User: I have a nanobody design against MacA, a macrolide-specific efflux protein from Salmonella enterica I. How does it sit on the target?
Target sequence: MLIIPLAALGEPVGGNRYKVALLRNGEKREREVVIGERNDTDVEVVKGLEAGDEVIIGESRPGATP
Starting design: DVQLVESGGGLVHPGGSLRLSCAASGRTDGLRSVGWFRQAPGKDREFVAAIRLITSIRYYADSVQGRFTISRDNDKNSVYLQMNSLKPEDTAVYYCAAGEDLGNIDLPKGQSYWGRGTQVTVSS

Co-folded model of the target and the binder:
Amino acid sequence: MLIIPLAALGEPVGGNRYKVALLRNGEKREREVVIGERNDTDVEVVKGLEAGDEVIIGESRPGATP
Amino acid sequence: DVQLVESGGGLVHPGGSLRLSCAASGRTDGLRSVGWFRQAPGKDREFVAAIRLITSIRYYADSVQGRFTISRDNDKNSVYLQMNSLKPEDTAVYYCAAGEDLGNIDLPKGQSYWGRGTQVTVSS
């Protein structure tokens, strides 16, 4: 059972499906995941992620404008 | 209790590389995640990268993806942050954090443990 932070979920697709941004072969890609139970901070992922995956969490920068 | 000790910070030129280490000791068998946060002067602490210890799922802020890599050494109970292609914007104090779950990636909550931080300065 994979548990991920809610911050990792992207746009809802419908039902219990959400988009998640991943790195695959060095490329940023979106993948649909199926979620299960959730609480205020975490969510179960039933399908769509595997151990060892690399997940991208939103955009943020330390105090500086590019 | 869990103690986290960061090392590997320093002064480098833009484009350079550094490898940060986080050594964990104490009652570490309950830990489920280890991550790195950073704080520049006058700014809020921000998430950089994290790894789930059982599944090895790795998480990166968009601002560092492709440049930073988080990894783990099971034999040494240590987590590393390899920082490549460093920019002046990466200048900050880098903190190691660990916990039984990730909670809110932006800010740790609950039973998080924190190191004292290591300075990274990227300057000409």
């Amino acid at each position: 059972m994979l548990i991920i932070p809610l911050a990792a979920l992207g746009e809802p697709v419908g039902g219990n499906r959400y988009k998640v941004a991943l790195l695959r072969n060095g490329e940023k890609r979106e993948r649909e995941v199926v979620i299960g139970e959730r609480n205020d901070t975490d969510v179960e992922v039933v399908k769509g992620l595997e151990a060892g995956d690399e997940v991208i969490i939103g955009e943020s920068r330390p105090g500086a404008t590019p | 209790d869990v103690q986290l000790v960061e090392s590997g910070g320093g002064l480098v030129h833009p484009g350079g590389s550094l490898r940060l280490s986080c050594a964990a000791s104490g009652r570490t068998d309950g830990l489920r995640s280890v991550g790195w946060f950073r704080q520049a002067p006058g700014k809020d602490r921000e998430f950089v990268a994290a790894i789930r210890l059982i599944t090895s799922i790795r998480y990166y802020a968009d601002s560092v993806q492709g440049r930073f890599t988080i990894s783990r050494d099971n034999d040494k109970n240590s987590v590393y942050l390899q920082m490549n292609s460093l920019k002046p914007e990466d200048t900050a104090v880098y903190y190691c954090a660990a916990g039984e779950d990730l909670g809110n990636i932006d800010l740790p909550k609950g039973q998080s443990y924190w190191g004292r931080g290591t300075q990274v300065t990227v300057s000409s």

Advisor: It has no reliably predicted position. All structures and outcomes here are computed, not measured in a lab. Numbering is sequential along each chain, without an antibody scheme. Each step changes the template, meaning the best design so far.

User: How should R58I/G103T rank against the starting design?

Advisor: Below it, by prediction. Binder R58 in CDR2 loses its charge, and G103 in CDR3 gains a branched side chain. Neither design docks convincingly, so contacts cannot explain the drop.

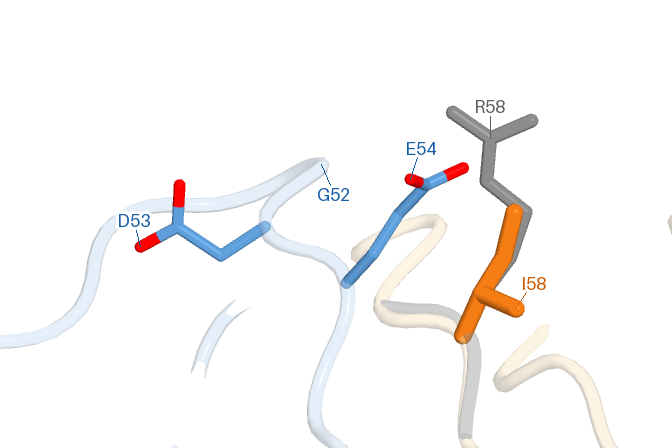
R58I near target G52, D53 and E54, with the old side chain gray, the new one orange and target residues blue. Here and below, any dashes link polar atoms that lie close in one sampled model; the text follows the consensus of the predictions, so the two can differ.

User: I'm deciding whether to order I57Y/G103I. Does it bind better or worse?

Advisor: Worse, in the model. Both changes add bulk, in CDR2 and CDR3 respectively, but the binder's placement remains too uncertain to blame either.

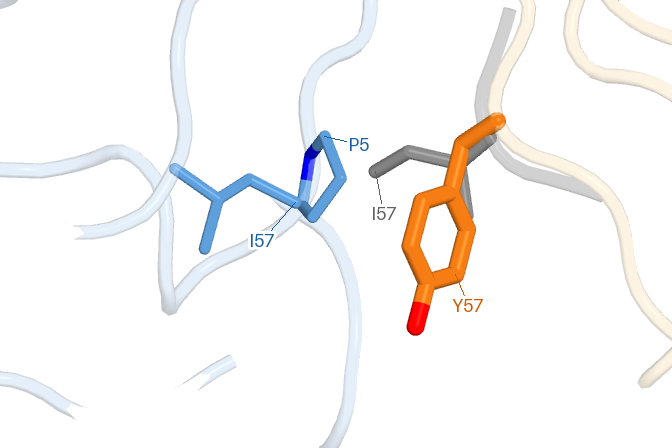
I57Y near target P5 and I57, with the old binder overlaid on the new pose.

User: Would I105Q help or hurt?

Advisor: It is predicted to hurt. A hydrophobic CDR3 side chain becomes polar, again without trustworthy contacts to interpret. The starting design remains the template.

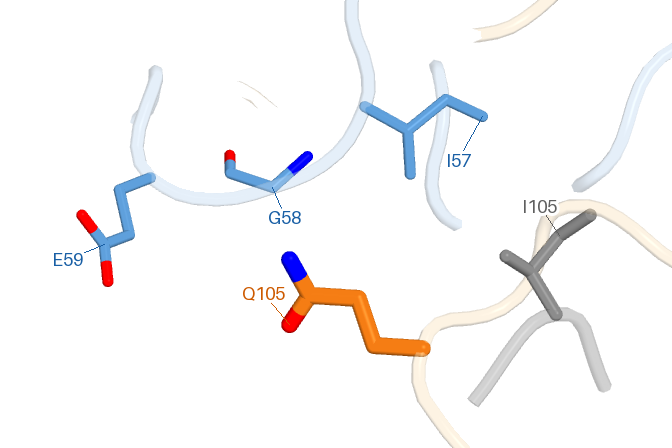
I105Q near target I57, G58 and E59, with the old binder overlaid on the new pose.

User: Predict the consequence of R52N for target engagement.

Advisor: Probably much stronger engagement, and this becomes the template. The binder now settles into place, with CDR2 pairing backbone to backbone along target G52, D53 and V55. The new N52, also in CDR2, only grazes target I3, so the gain plausibly comes from removing a long, charged arginine that hindered docking.

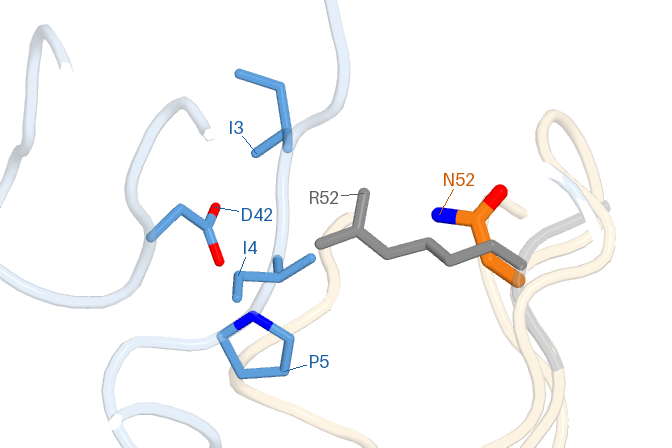
R52N beside target I3, I4, P5 and D42.

User: Tell me if Y59K/L107R compromises binding.

Advisor: Yes, predicted binding falls sharply and the defined pose disappears. In the template, binder Y59 in CDR2 rests on target P5, V55 and I57, while L107 in CDR3 makes no lasting contact. A charged lysine on that hydrophobic patch is the likelier culprit, though the changes are not separated.

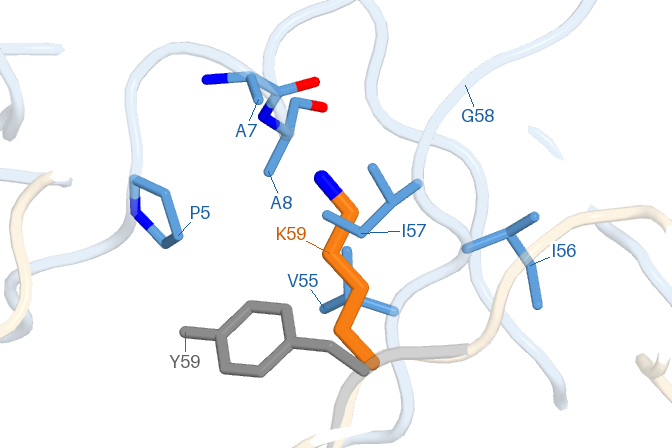
Y59K near target P5, V55 and I57, with the variant overlaid on the template's pose.

User: Where should N52L/R58N rank?

Advisor: Far below the template, with no dependable predicted pose. Binder N52 has little contact to lose, but R58 forms a salt bridge with target E54 and backbone hydrogen bonds with target D53 and V55. Asparagine cannot supply that charge, which may explain the loss, although the leucine could contribute.

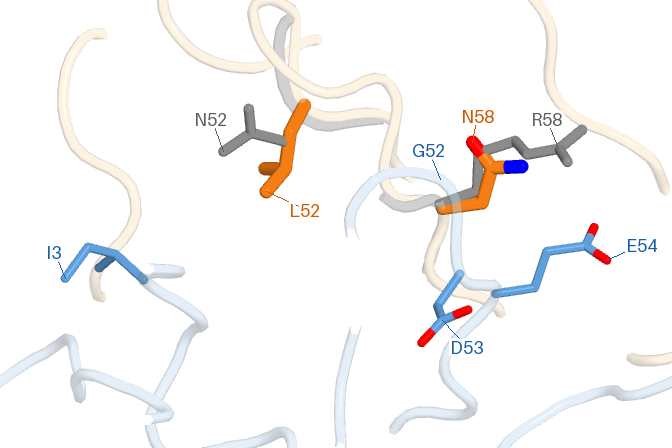
N52L/R58N near target I3, D53 and E54, with the variant overlaid on the template's pose.

User: If I order N52G/Y59K, should I expect better or worse binding?

Advisor: Much worse; the model can no longer place the binder. Glycine may loosen CDR2, and lysine again replaces the ring covering target P5, V55 and I57. Two losses sharing Y59K cast suspicion on it without isolating it.

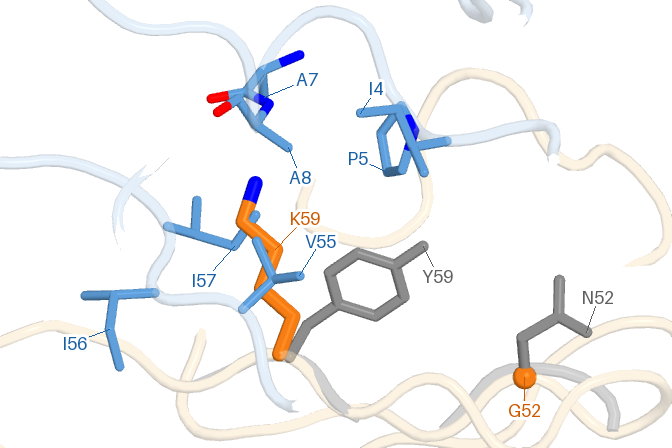
N52G/Y59K near target I4, P5, V55 and I57, with the variant overlaid on the template's pose.

User: Does R58W help or hurt?

Advisor: It is expected to hurt badly, leaving the docking uncertain. This single change shows that binder R58 matters. Tryptophan offers packing surface but no salt bridge, so target E54 seems to favor a long, positive partner.

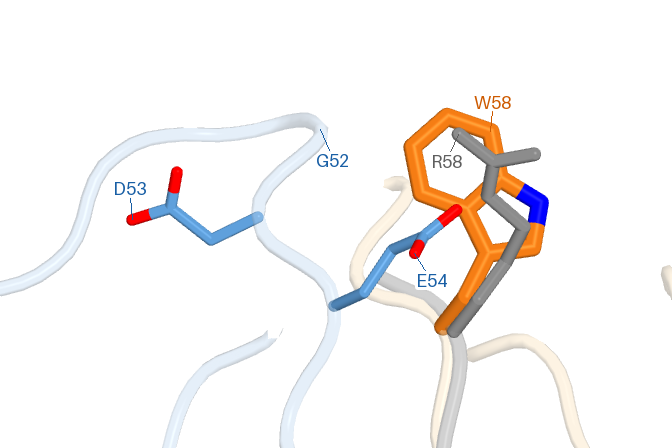
R58W near target G52, D53 and E54.

User: What does Y59V do to engagement?

Advisor: Probably weakens it greatly, though the binder stays docked. Valine still touches target P5 and I57 but misses V55. Binder I57 also leaves target A51, and a new hydrogen bond from binder R58 to the backbone of target G52 does not compensate. Hydrophobicity alone seems insufficient without tyrosine's reach.

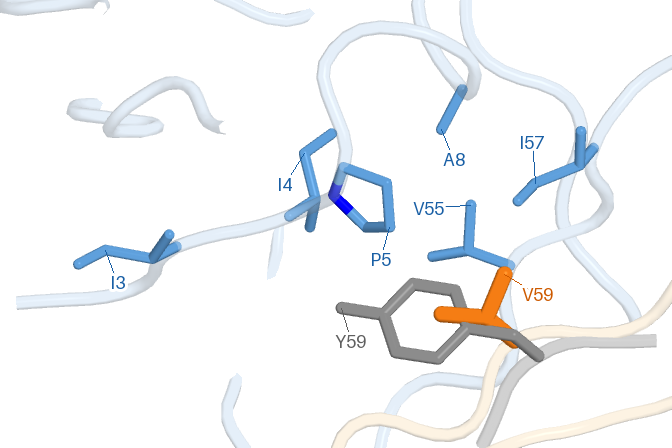
Y59V beside target P5, V55 and I57.

User: Does D106I/L107R compromise binding?

Advisor: It doesn't; it strengthens predicted binding and becomes the template. In CDR3, binder D106 touches target P5, whereas I106 reaches both P5 and target I57, plausibly a better match for that nonpolar surface. Binder R107 lies against target T41, where leucine has no steady partner, and binder I57 picks up target E50. Either change could be responsible.

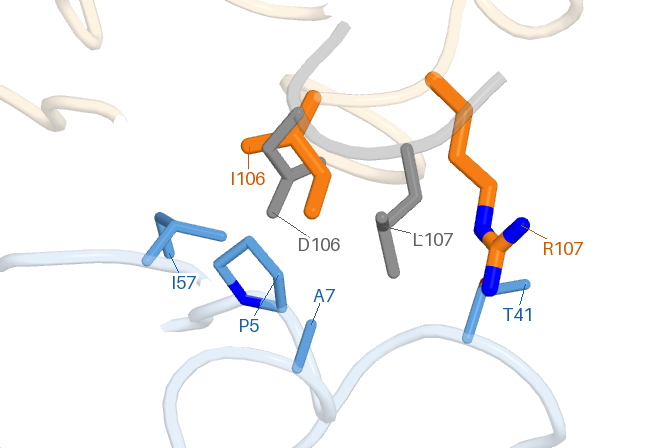
D106I/L107R beside target P5, A7, T41 and I57.

User: How should T55D rank?

Advisor: Below the template, according to the prediction. At this CDR2 position, aspartate keeps threonine's packing on target L2 and A51 and its backbone bond to target G52. Other contacts reshuffle: binder L102 gains target I4 and P5, while binder R107 loses target T41. A negative charge beside nonpolar residues may be the cost.

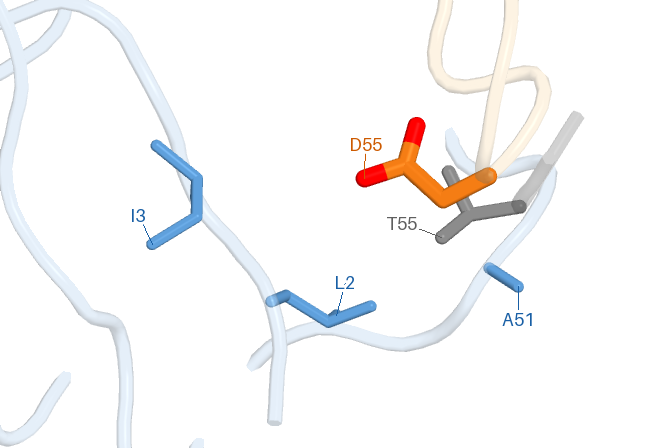
T55D beside target L2, I3 and A51.

User: I'm considering T55S/E100R. Better or worse?

Advisor: Better; modelled binding improves, and both changes enter the template. Binder S55 keeps the backbone bond to target G52 but gives up packing on target L2 and A51. CDR3 position 100 has no steady contact with either charge. Nearby, binder L102 gains target P5, and binder D101 meets target D42 despite their like charges. CDR3 may be settling differently, but the contacts do not clearly explain the gain.

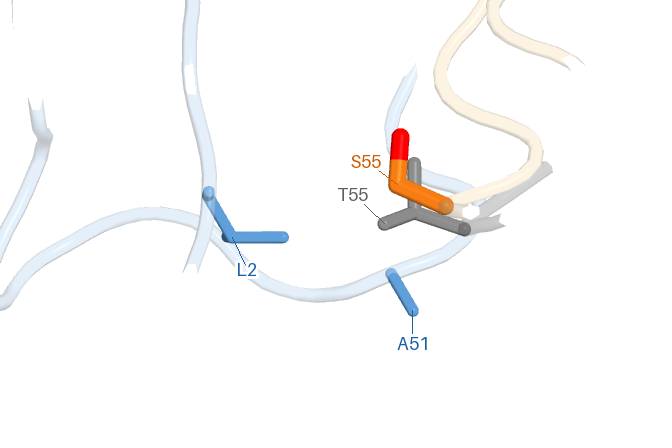
T55S beside target L2 and A51.

User: Would Y59H/L102T help or hurt?

Advisor: Hurt greatly, in the model, and the pose shifts. Histidine keeps tyrosine's contacts with target I4, P5, V55 and I57. In CDR3, threonine loses leucine's hold on target P5 and merely brushes target I3, while binder D101 and G103 leave target D42. Both replacements are smaller and more polar, so either may suit this hydrophobic surface less well.

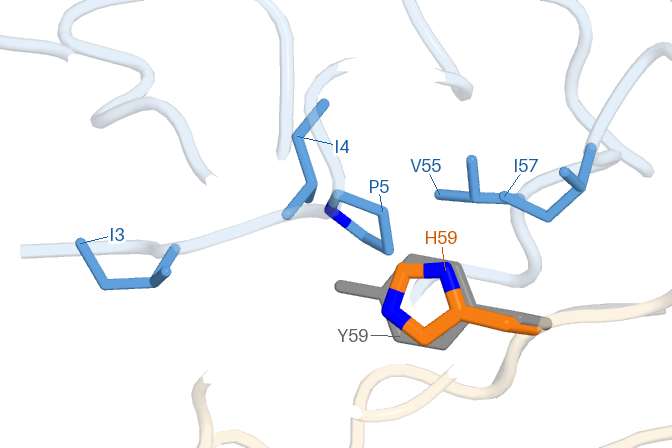
Y59H beside target I4, P5, V55 and I57.

User: Predict the effect of I57D on engagement.

Advisor: Probably far weaker engagement, with no settled pose. Binder I57 packs against target L2, within the CDR2 stretch that pairs with the target backbone. Aspartate presumably sacrifices that nonpolar contact and brings negative charge toward target E50 and D53.

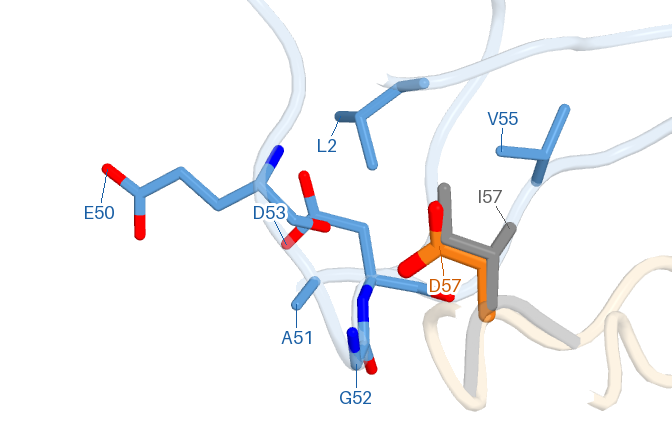
I57D near target L2, E50 and D53, with the variant overlaid on the template's pose.

User: Tell me whether G103I/R107I compromises binding.

Advisor: Yes, severely, by prediction. Binder G103 makes a backbone hydrogen bond to target D42; isoleucine trades it for packing on target P5, T41 and D42. Binder R107 hydrogen-bonds to the backbone of target D40 and touches target T41, while I107 holds neither. This polar patch appears to favor hydrogen bonds over added bulk.

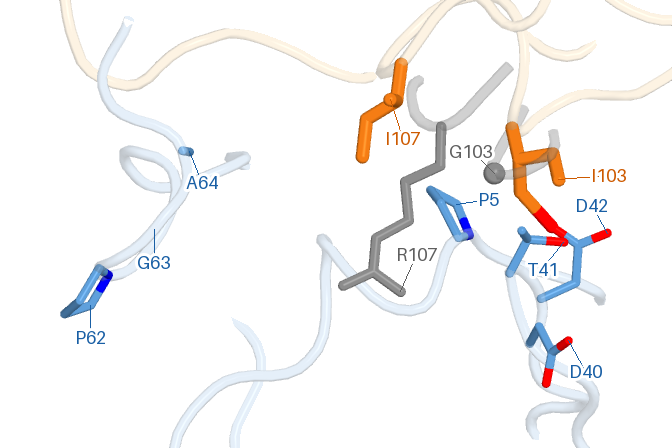
G103I/R107I near target P5, D40, T41 and D42.

User: Where does S55D rank?

Advisor: Far below the template in predicted binding. The backbone bond to target G52 survives and aspartate adds packing on target L2, while binder D101 slips off target D42. Aspartate now trails both threonine and serine here, suggesting that its charge is unwelcome whatever contacts it adds.

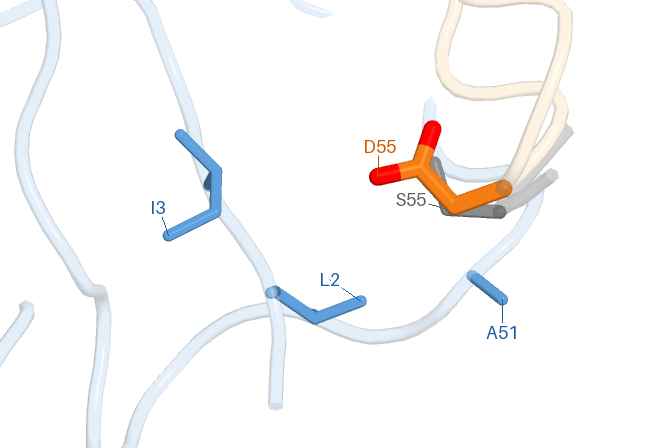
S55D beside target L2, I3 and A51.

User: Should I expect N104K/K109E to bind better or worse?

Advisor: Much worse, in the model. In CDR3, binder N104 hydrogen-bonds to target T41, whereas lysine only leans on it. Binder K109 forms a salt bridge with target D40; glutamate, probably repelled, loses steady contact. Binder G103's bond to target D42 also goes. Either change could be loosening the loop.

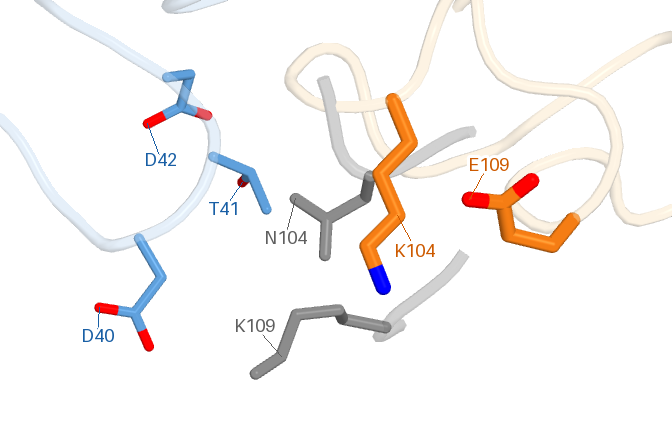
N104K/K109E near target D40, T41 and D42.

User: Does N52Y/R107V help or hurt?

Advisor: It is predicted to hurt heavily. Binder Y52 reaches target P5, but binder L102 loses that residue, perhaps through crowding. V107 only skims target A7, giving up arginine's contacts with target D40 and T41. That echoes the variant carrying R107I, though neither isolates position 107.

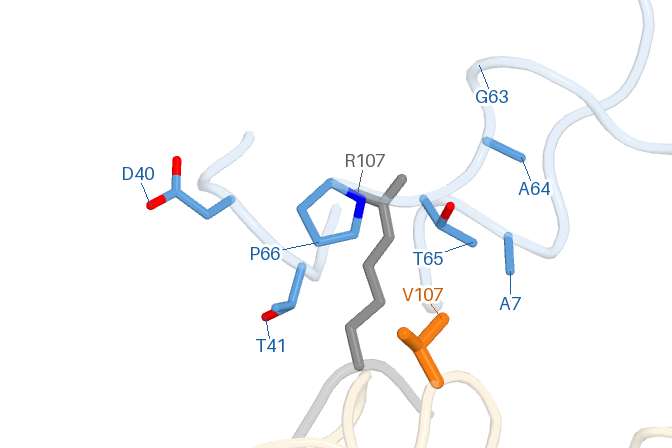
R107V near target A7, D40 and T41.

User: Which design comes out best overall?

Advisor: The template carrying R52N/T55S/E100R/D106I/L107R. It has a confidently modelled interface and is predicted to bind far better than the starting design.
Final design: DVQLVESGGGLVHPGGSLRLSCAASGRTDGLRSVGWFRQAPGKDREFVAAINLISSIRYYADSVQGRFTISRDNDKNSVYLQMNSLKPEDTAVYYCAAGRDLGNIIRPKGQSYWGRGTQVTVSS

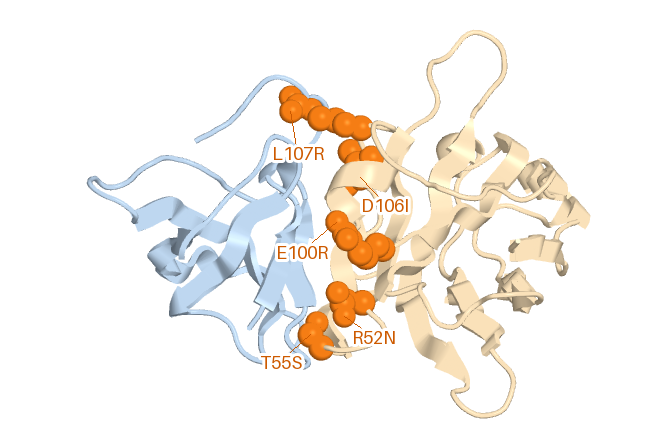
The final complex, with the target pale blue, the binder pale orange and side chains changed from the start as orange spheres.

User: What does this target want from a binder?

Advisor: The predictions favor backbone pairing supported by hydrophobic packing and well-placed charges. Binder S55, R58 and framework residues Y60 and D62 hydrogen-bond along the target backbone between G52 and I57. Salt bridges join binder R58 to target E54 and binder D62 to target K28. Binder F47 and Q65 add packing, though no step tests the framework.

Single changes give the firmest guidance on the binder: asparagine over arginine at 52, a small neutral residue at 55, hydrophobic isoleucine at 57, arginine at 58, and tyrosine's broad ring at 59 to cover target I4, P5, V55 and I57.

Paired changes suggest that CDR3 needs nonpolar L102 and I106 on target P5, with G103, N104, R107 and K109 supplying hydrogen bonds and positive charge to target D40, T41 and D42.

In the binder, the predictions argue against aspartate at 55 or 57, shrinking Y59, removing R58's charge, and trading CDR3's polar contacts for hydrophobic bulk.